Client: My target is a PEGA domain-containing protein from Halomonas, possibly just one domain of it: MDQYLKVVFPTRRLVWIDGVAAAWTNRVFQVETGHHIVTLGPSMKNFEPDHFDLHVTGTLPTAPLIIEFTRRDTDA

The starting nanobody is: QVQLVESGGGLVQSGDSLRLSCTASGRTSIIVSMGWYRQAPGKRRELVADIFNVGIKAYADSVKGRFTISRDNTKDTVYLQMNSLKPEDTAVYYCNAGDYTGEVEYWGKGTQVTVSS

Co-folded model of the target and the binder:
Amino acid sequence: MDQYLKVVFPTRRLVWIDGVAAAWTNRVFQVETGHHIVTLGPSMKNFEPDHFDLHVTGTLPTAPLIIEFTRRDTDA
Amino acid sequence: QVQLVESGGGLVQSGDSLRLSCTASGRTSIIVSMGWYRQAPGKRRELVADIFNVGIKAYADSVKGRFTISRDNTKDTVYLQMNSLKPEDTAVYYCNAGDYTGEVEYWGKGTQVTVSS
Repeated sequence: MDQYLKVVFPTRRLVWIDGVAAAWTNRVFQVETGHHIVTLGPSMKNFEPDHFDLHVTGTLPTAPLIIEFTRRDTDA
Repeated sequence: QVQLVESGGGLVQSGDSLRLSCTASGRTSIIVSMGWYRQAPGKRRELVADIFNVGIKAYADSVKGRFTISRDNTKDTVYLQMNSLKPEDTAVYYCNAGDYTGEVEYWGKGTQVTVSS
């Protein structure tokens, strides 16, 4: 059963779902109902939180689950 | 280097269907997503649909239910089936591919789709 997720970040970036590169930020995409681990990558850790551990259910194309990563400043 | 070649554009009437194709060549092993964007005169280029190697798809709200993205078994060719076309779908349609780092994009030269009333 398809669910709808949107991952928000200031720039376009790969979204990693359950350990694989699977979507872009800032657009609605489809995932299966259930448990998903979502992050913006194993590298370039300039975002927070480190990941989301989600149970995705009850979503619609017009009412997706929205999660947001914020940009974390890095030292020079 | 990756090259993208589109085909299938044309002039059709409102309510018609078209199928666009895009074939990637070159270093295709670095690609993780392929998809379609469009740009009408005076407007920003906007997402139409994309598909990741793992099969996850995204569509613009304006095309949901009318357009379907798919790919062939090799994953080097993607298709956009466009049904129930409207004059507002008139645009240049560009194939796009994203690489495994998320930092590099490849673009085709575009194919014109014109929908008359």

How does it sit on the target?

Consultant: It lies across several strands and nearby loops. All structures and outcomes here come from computation rather than experiment. Numbering runs sequentially along each chain, without an antibody scheme.

In the binder's CDR2, F52 rests against target L14, A21, A22, A23 and W24. Binder V54 meets target V20 and A22, I56 and A58 lean on target F29, and K57 pairs backbones with target Q30. Target R27 receives a salt bridge from D50, a hydrogen bond from framework Y37 and packing from framework L47. S33 in CDR1 hydrogen-bonds to target W24, and E105 in CDR3 forms a salt bridge with target R12. Each trial is compared with the best design so far, the reference.

Client: Trial 1 is T101V, in CDR3. What happens?

Consultant: It scores far below the starting design. T101 only grazes target L14, yet with valine the binder has no reliable placement. The replacement trades a hydroxyl for a methyl, but that faint contact doesn't explain so large a drop.

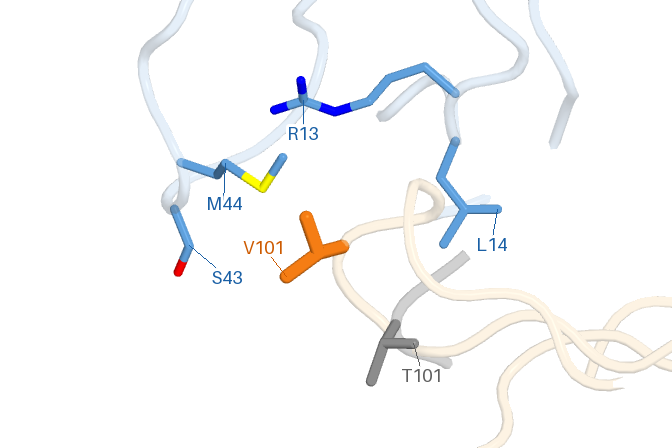
T101V with target R13, L14, S43 and M44, showing the old side chain in gray, the new in orange and target residues in blue. Here and below, any dashes link polar atoms that lie close in one sampled model; the text goes by what most predictions agree on, which may be fewer bonds.

Client: What about A58S/T101S in trial 2?

Consultant: The pair scores about level with the reference and isn't kept. Binder A58 rests on target F29, whereas serine only brushes R27, V28 and F29. Position 101 stays marginally in touch with target L14. Small polar side chains appear tolerated at both sites.

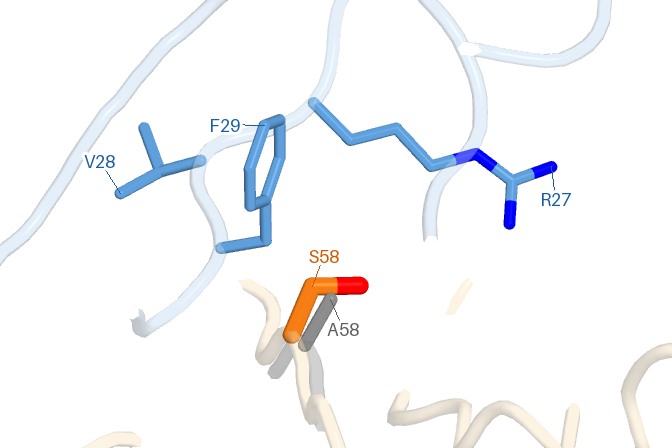
A58S beside target R27, V28 and F29.

Client: Trial 3 makes I56T in CDR2.

Consultant: That is predicted to improve binding, and it becomes the reference. Threonine keeps isoleucine's packing against target F29 and adds a hydrogen bond to the backbone of target A22. Both side chains are branched, but threonine's hydroxyl can satisfy a polar backbone group, which probably accounts for the gain.

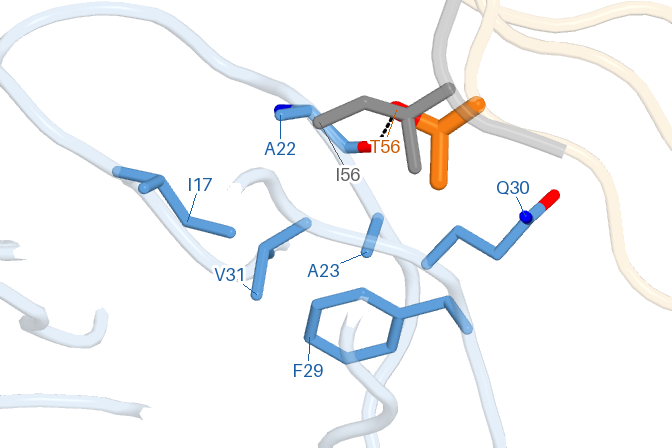
I56T among target A22, A23, F29 and Q30.

Client: And S33R in trial 4?

Consultant: It is predicted to impair binding severely. Binder S33 both hydrogen-bonds to target W24 and sits against it; with arginine, no dependable complex emerges. The long, charged side chain likely needs more room than there is beside the ring.

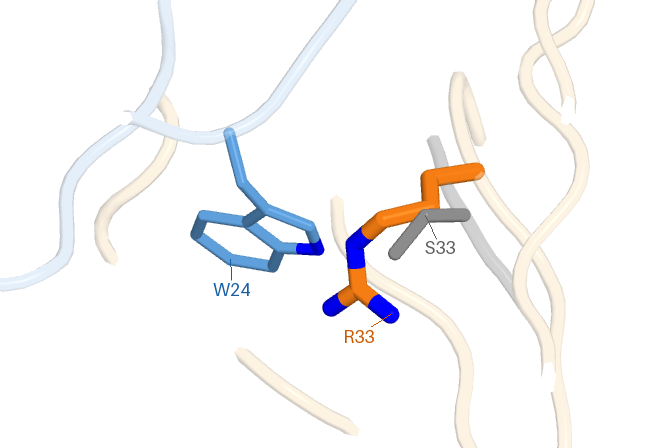
S33R next to target W24.

Client: Trial 5 combines T56V/A58K.

Consultant: This scores far below the reference, and its placement is uncertain. Valine lacks the hydroxyl that T56 offers the target A22 backbone, while lysine puts a positive charge where A58 lies against target R27. Either could hurt, and the trial doesn't separate them.

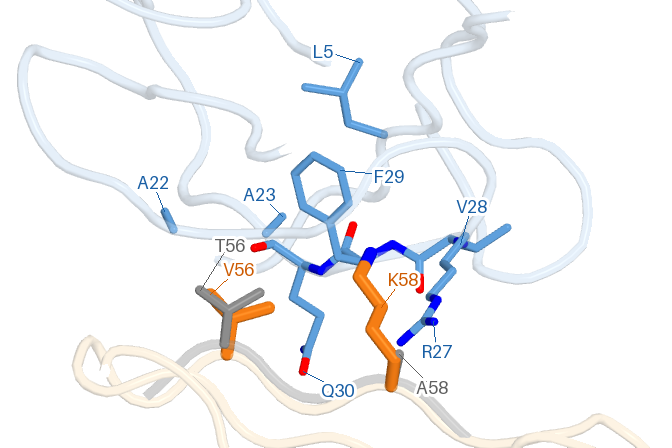
T56V/A58K laid onto the earlier design's pose, with target A22, R27 and F29.

Client: How does D50I fare in trial 6?

Consultant: The replacement is predicted to diminish binding sharply. Isoleucine cannot reproduce the salt bridge from binder D50 to target R27, and no convincing bound arrangement remains. That arginine seems to need a negative partner.

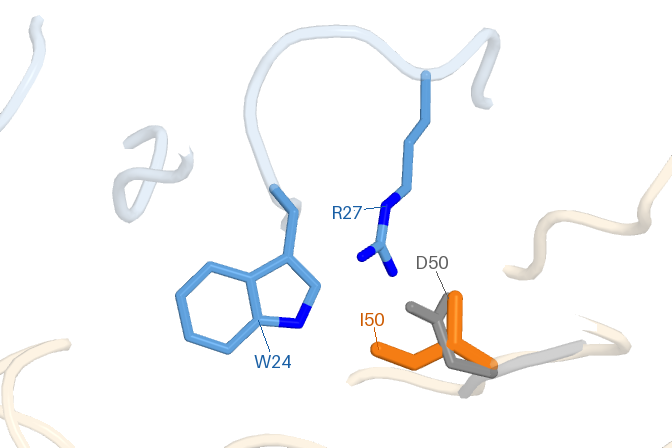
D50I overlaid on the earlier design's pose, near target W24 and R27.

Client: Trial 7 is F52A/T101I.

Consultant: It scores far below the reference, with no settled pose. Alanine removes the ring that covers target L14 and A21 through W24, plausibly leaving a hollow. Binder T101 merely skims target L14, but trial 1 shows that position can matter, so either replacement may contribute.

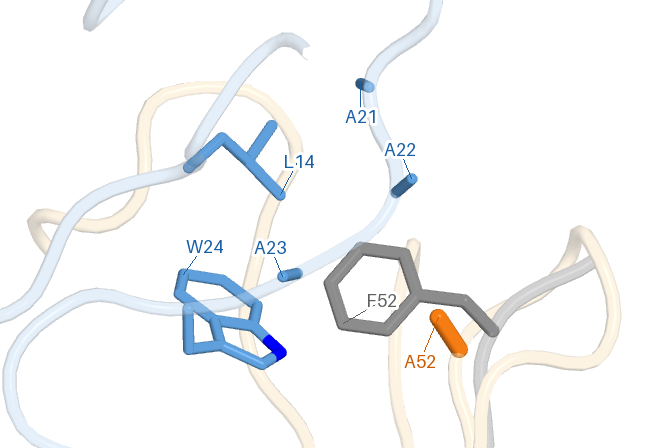
F52A facing target L14, A21, A22, A23 and W24.

Client: What does G98D/Y100V do to CDR3 in trial 8?

Consultant: It is predicted to impair binding, so the reference still carries only I56T. Where glycine hardly reaches target W24, aspartate presses against it and forms a salt bridge with target R12. Valine keeps tyrosine's faint touch on target L14 but not on W16. Elsewhere, binder A58 loses its packing with target R27, as does binder E105 with R12. A new salt bridge may thus come at the expense of existing contacts.

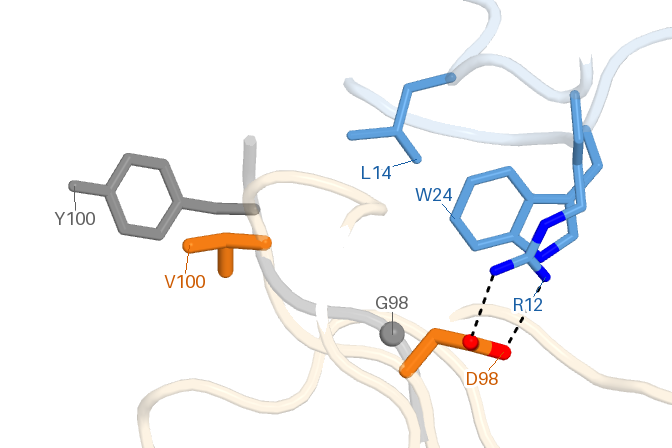
G98D/Y100V with target R12, L14 and W24.

Client: Trial 9 pairs Y59Q/T101V.

Consultant: Together they score above the reference, and both are carried forward. Q59 in CDR2 just reaches target V28, where tyrosine has no lasting contact, and V101 gives up the light touch on target L14. The larger changes are indirect: binder K64 now meets target P61, and binder E103 hydrogen-bonds through its backbone to target R12, and also to the backbone of target L14. The binder may be settling differently.

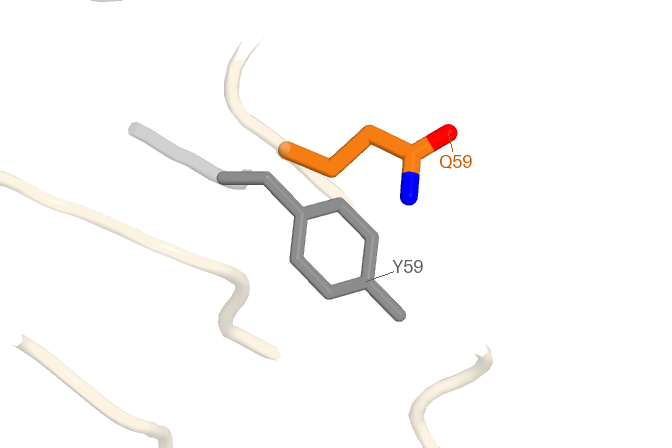
Y59Q, with no target residue close enough to draw.

Client: And A58Y/E103L in trial 10?

Consultant: These are predicted to diminish binding greatly, leaving no trustworthy pose. Binder A58 fits against target R27 and F29, where tyrosine may be too bulky. Binder E103 has its hydrogen bonds plus packing against target L14 and W24, which a nonpolar leucine could disturb. Their separate costs are unknown.

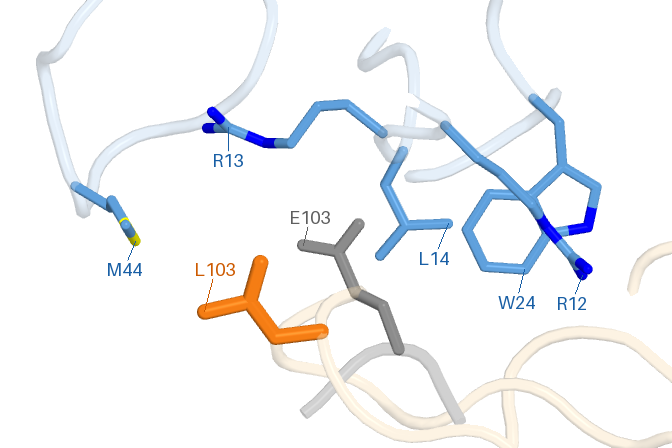
E103L near target R12, L14 and W24.

Client: Trial 11 brings D50Y/V54L.

Consultant: The variant scores far below the reference and cannot be placed with confidence. As with D50I, the charge that pairs with target R27 disappears, which is the likeliest cause. Leucine could also crowd target V20 and A22, where binder V54 sits.

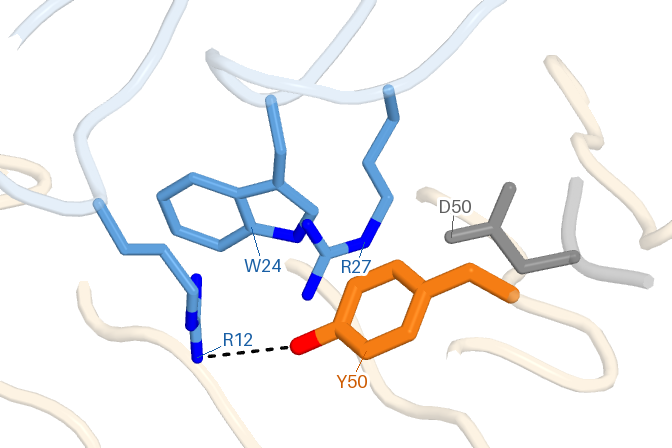
D50Y with target R12, W24 and R27.

Client: Trial 12 restores tyrosine with Q59Y.

Consultant: The reversal is predicted to impair binding heavily, so Q59 stays. Either residue only brushes target V28, but with tyrosine, binder E103 loses its hydrogen bonds to target R12 and L14 and its packing against L14. This isolates glutamine's value when V101 is present, apparently exerted through how CDR3 sits.

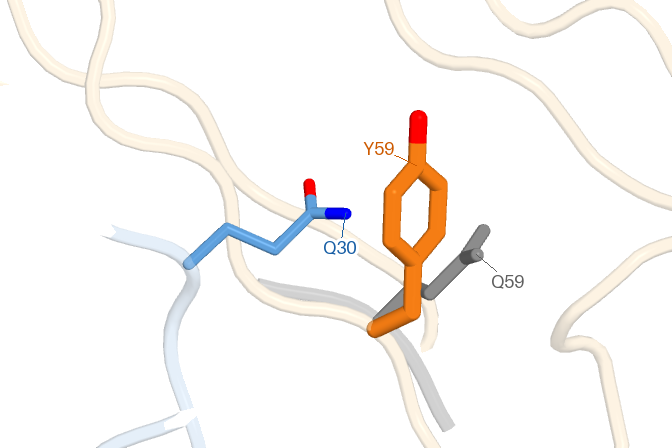
Q59Y beside target Q30.

Client: What about Y100F in trial 13?

Consultant: Predicted binding is essentially unchanged, and the reference stands. Tyrosine skims target L14, while phenylalanine, without the hydroxyl, lies against target W16. Meanwhile binder E103 loses its hydrogen bond to target L14 and its packing with L14 and W24. The gain and losses may cancel.

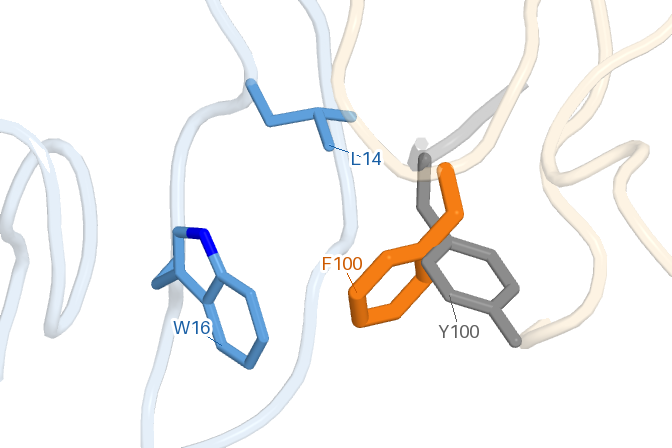
Y100F with target L14 and W16.

Client: Trial 14 is F52V/D99Y.

Consultant: It scores far below the reference, without a clear bound position. Valine is hydrophobic but probably too short to cover F52's patch from target L14 to W24. Binder D99 scarcely contacts W24, though swapping its charge for a large ring could also upset CDR3.

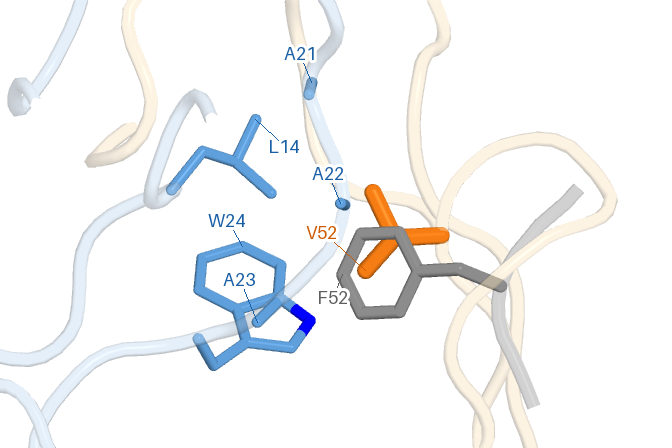
F52V opposite target L14 and A21 through W24.

Client: How about V32I/V104I in trial 15?

Consultant: The pair is predicted to boost binding and joins the reference. Position 32 in CDR1 leans on target W24 before and after, position 104 in CDR3 has no persistent target contact either way, and binder E103 loses its packing with target L14. These contacts don't explain the gain, and neither replacement can be credited alone.

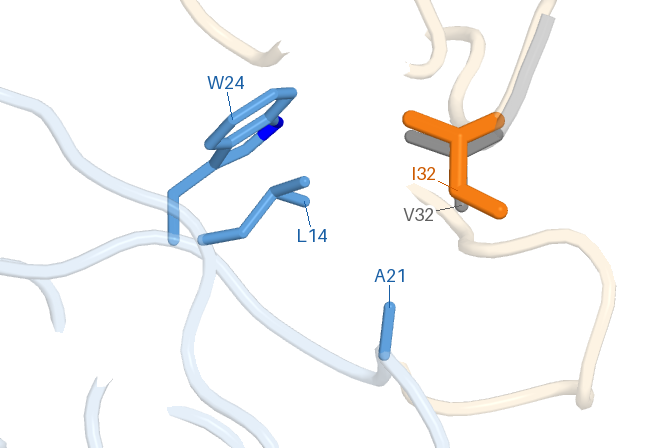
V32I near target L14, A21 and W24.

Client: Trial 16 takes Y100V by itself.

Consultant: It scores above the reference and is kept. Valine, like tyrosine, only grazes target L14, and binder I32 loses its packing against target W24, so the contacts offer no clear reason. The result points to G98D as the burden in trial 8, although the surrounding sequence differs.

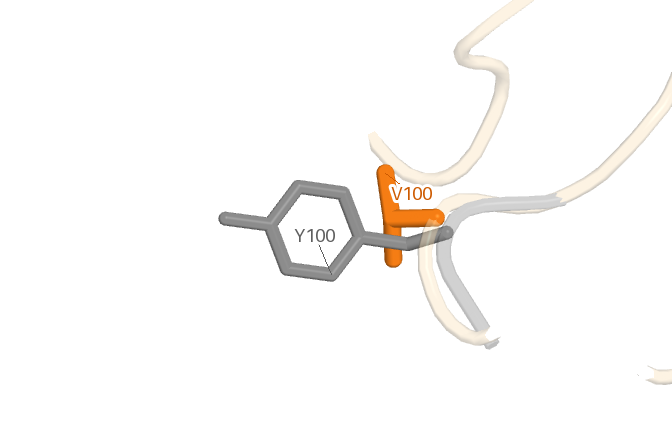
Y100V, with no target residue within drawing range.

Client: And V54Y in trial 17?

Consultant: That is predicted to diminish binding substantially. Binder V54 sits against target A22, whereas tyrosine contacts target V20 instead. The large ring probably cannot tuck in where the compact valine does.

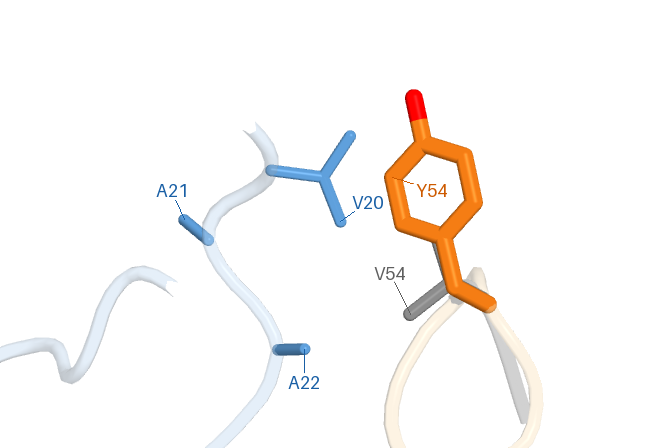
V54Y alongside target V20, A21 and A22.

Client: Trial 18 combines S33G/F52L.

Consultant: This scores far below the reference, and no reliable pose results. Glycine removes the serine side chain that engages target W24, while leucine replaces the flat ring spanning W24, L14 and the three alanines. Both may loosen the same patch, but their shares can't be separated.

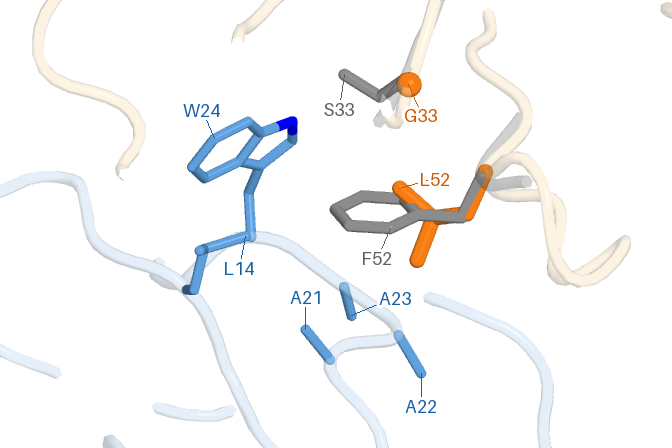
S33G/F52L laid onto the earlier design's pose, with target L14 and A21 through W24.

Client: Which design is best overall?

Consultant: The one from trial 16, carrying V32I/I56T/Y59Q/Y100V/T101V/V104I. It scores far above the start and has a confidently predicted interface. Its sequence is: QVQLVESGGGLVQSGDSLRLSCTASGRTSIIISMGWYRQAPGKRRELVADIFNVGTKAQADSVKGRFTISRDNTKDTVYLQMNSLKPEDTAVYYCNAGDVVGEIEYWGKGTQVTVSS

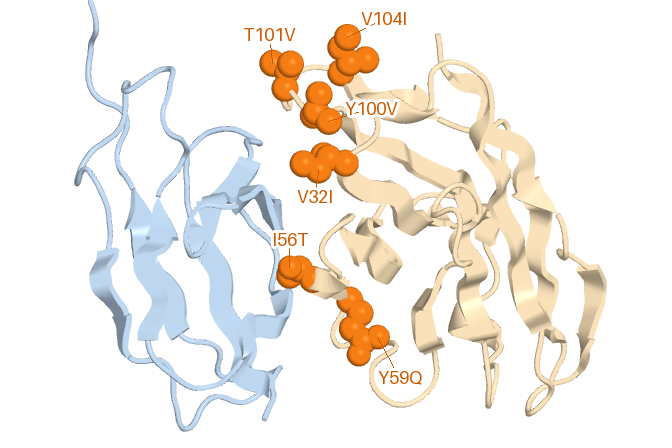
The whole final complex, with the target pale blue, the binder pale orange and side chains that differ from the start as orange spheres.

Client: So what does this target want from a binder?

Consultant: The predictions favor an interface centred on CDR2. That means an acidic D50 for target R27, supported by Y37 and L47; an aromatic F52 over target L14 and A21 through W24; and a small, polar S33 beside W24. At binder position 56 they favor threonine, which serves both the target A22 backbone and the F29 ring, with compact residues at 54 and 58. Around this core, binder K57 pairs with target Q30, K64 engages target Y4 and P61, and G102 and E105 hold target R12.

They also favor glutamine at 59, valine at 100 and the isoleucine pair at 32 and 104, despite little direct contact. Valine at 101 fares well only alongside Q59. The replacements to avoid are those that remove the charge at 50 or put bulk at 33 or 54. Shrinking F52 and enlarging A58 also look unfavorable, though that evidence comes only from paired replacements.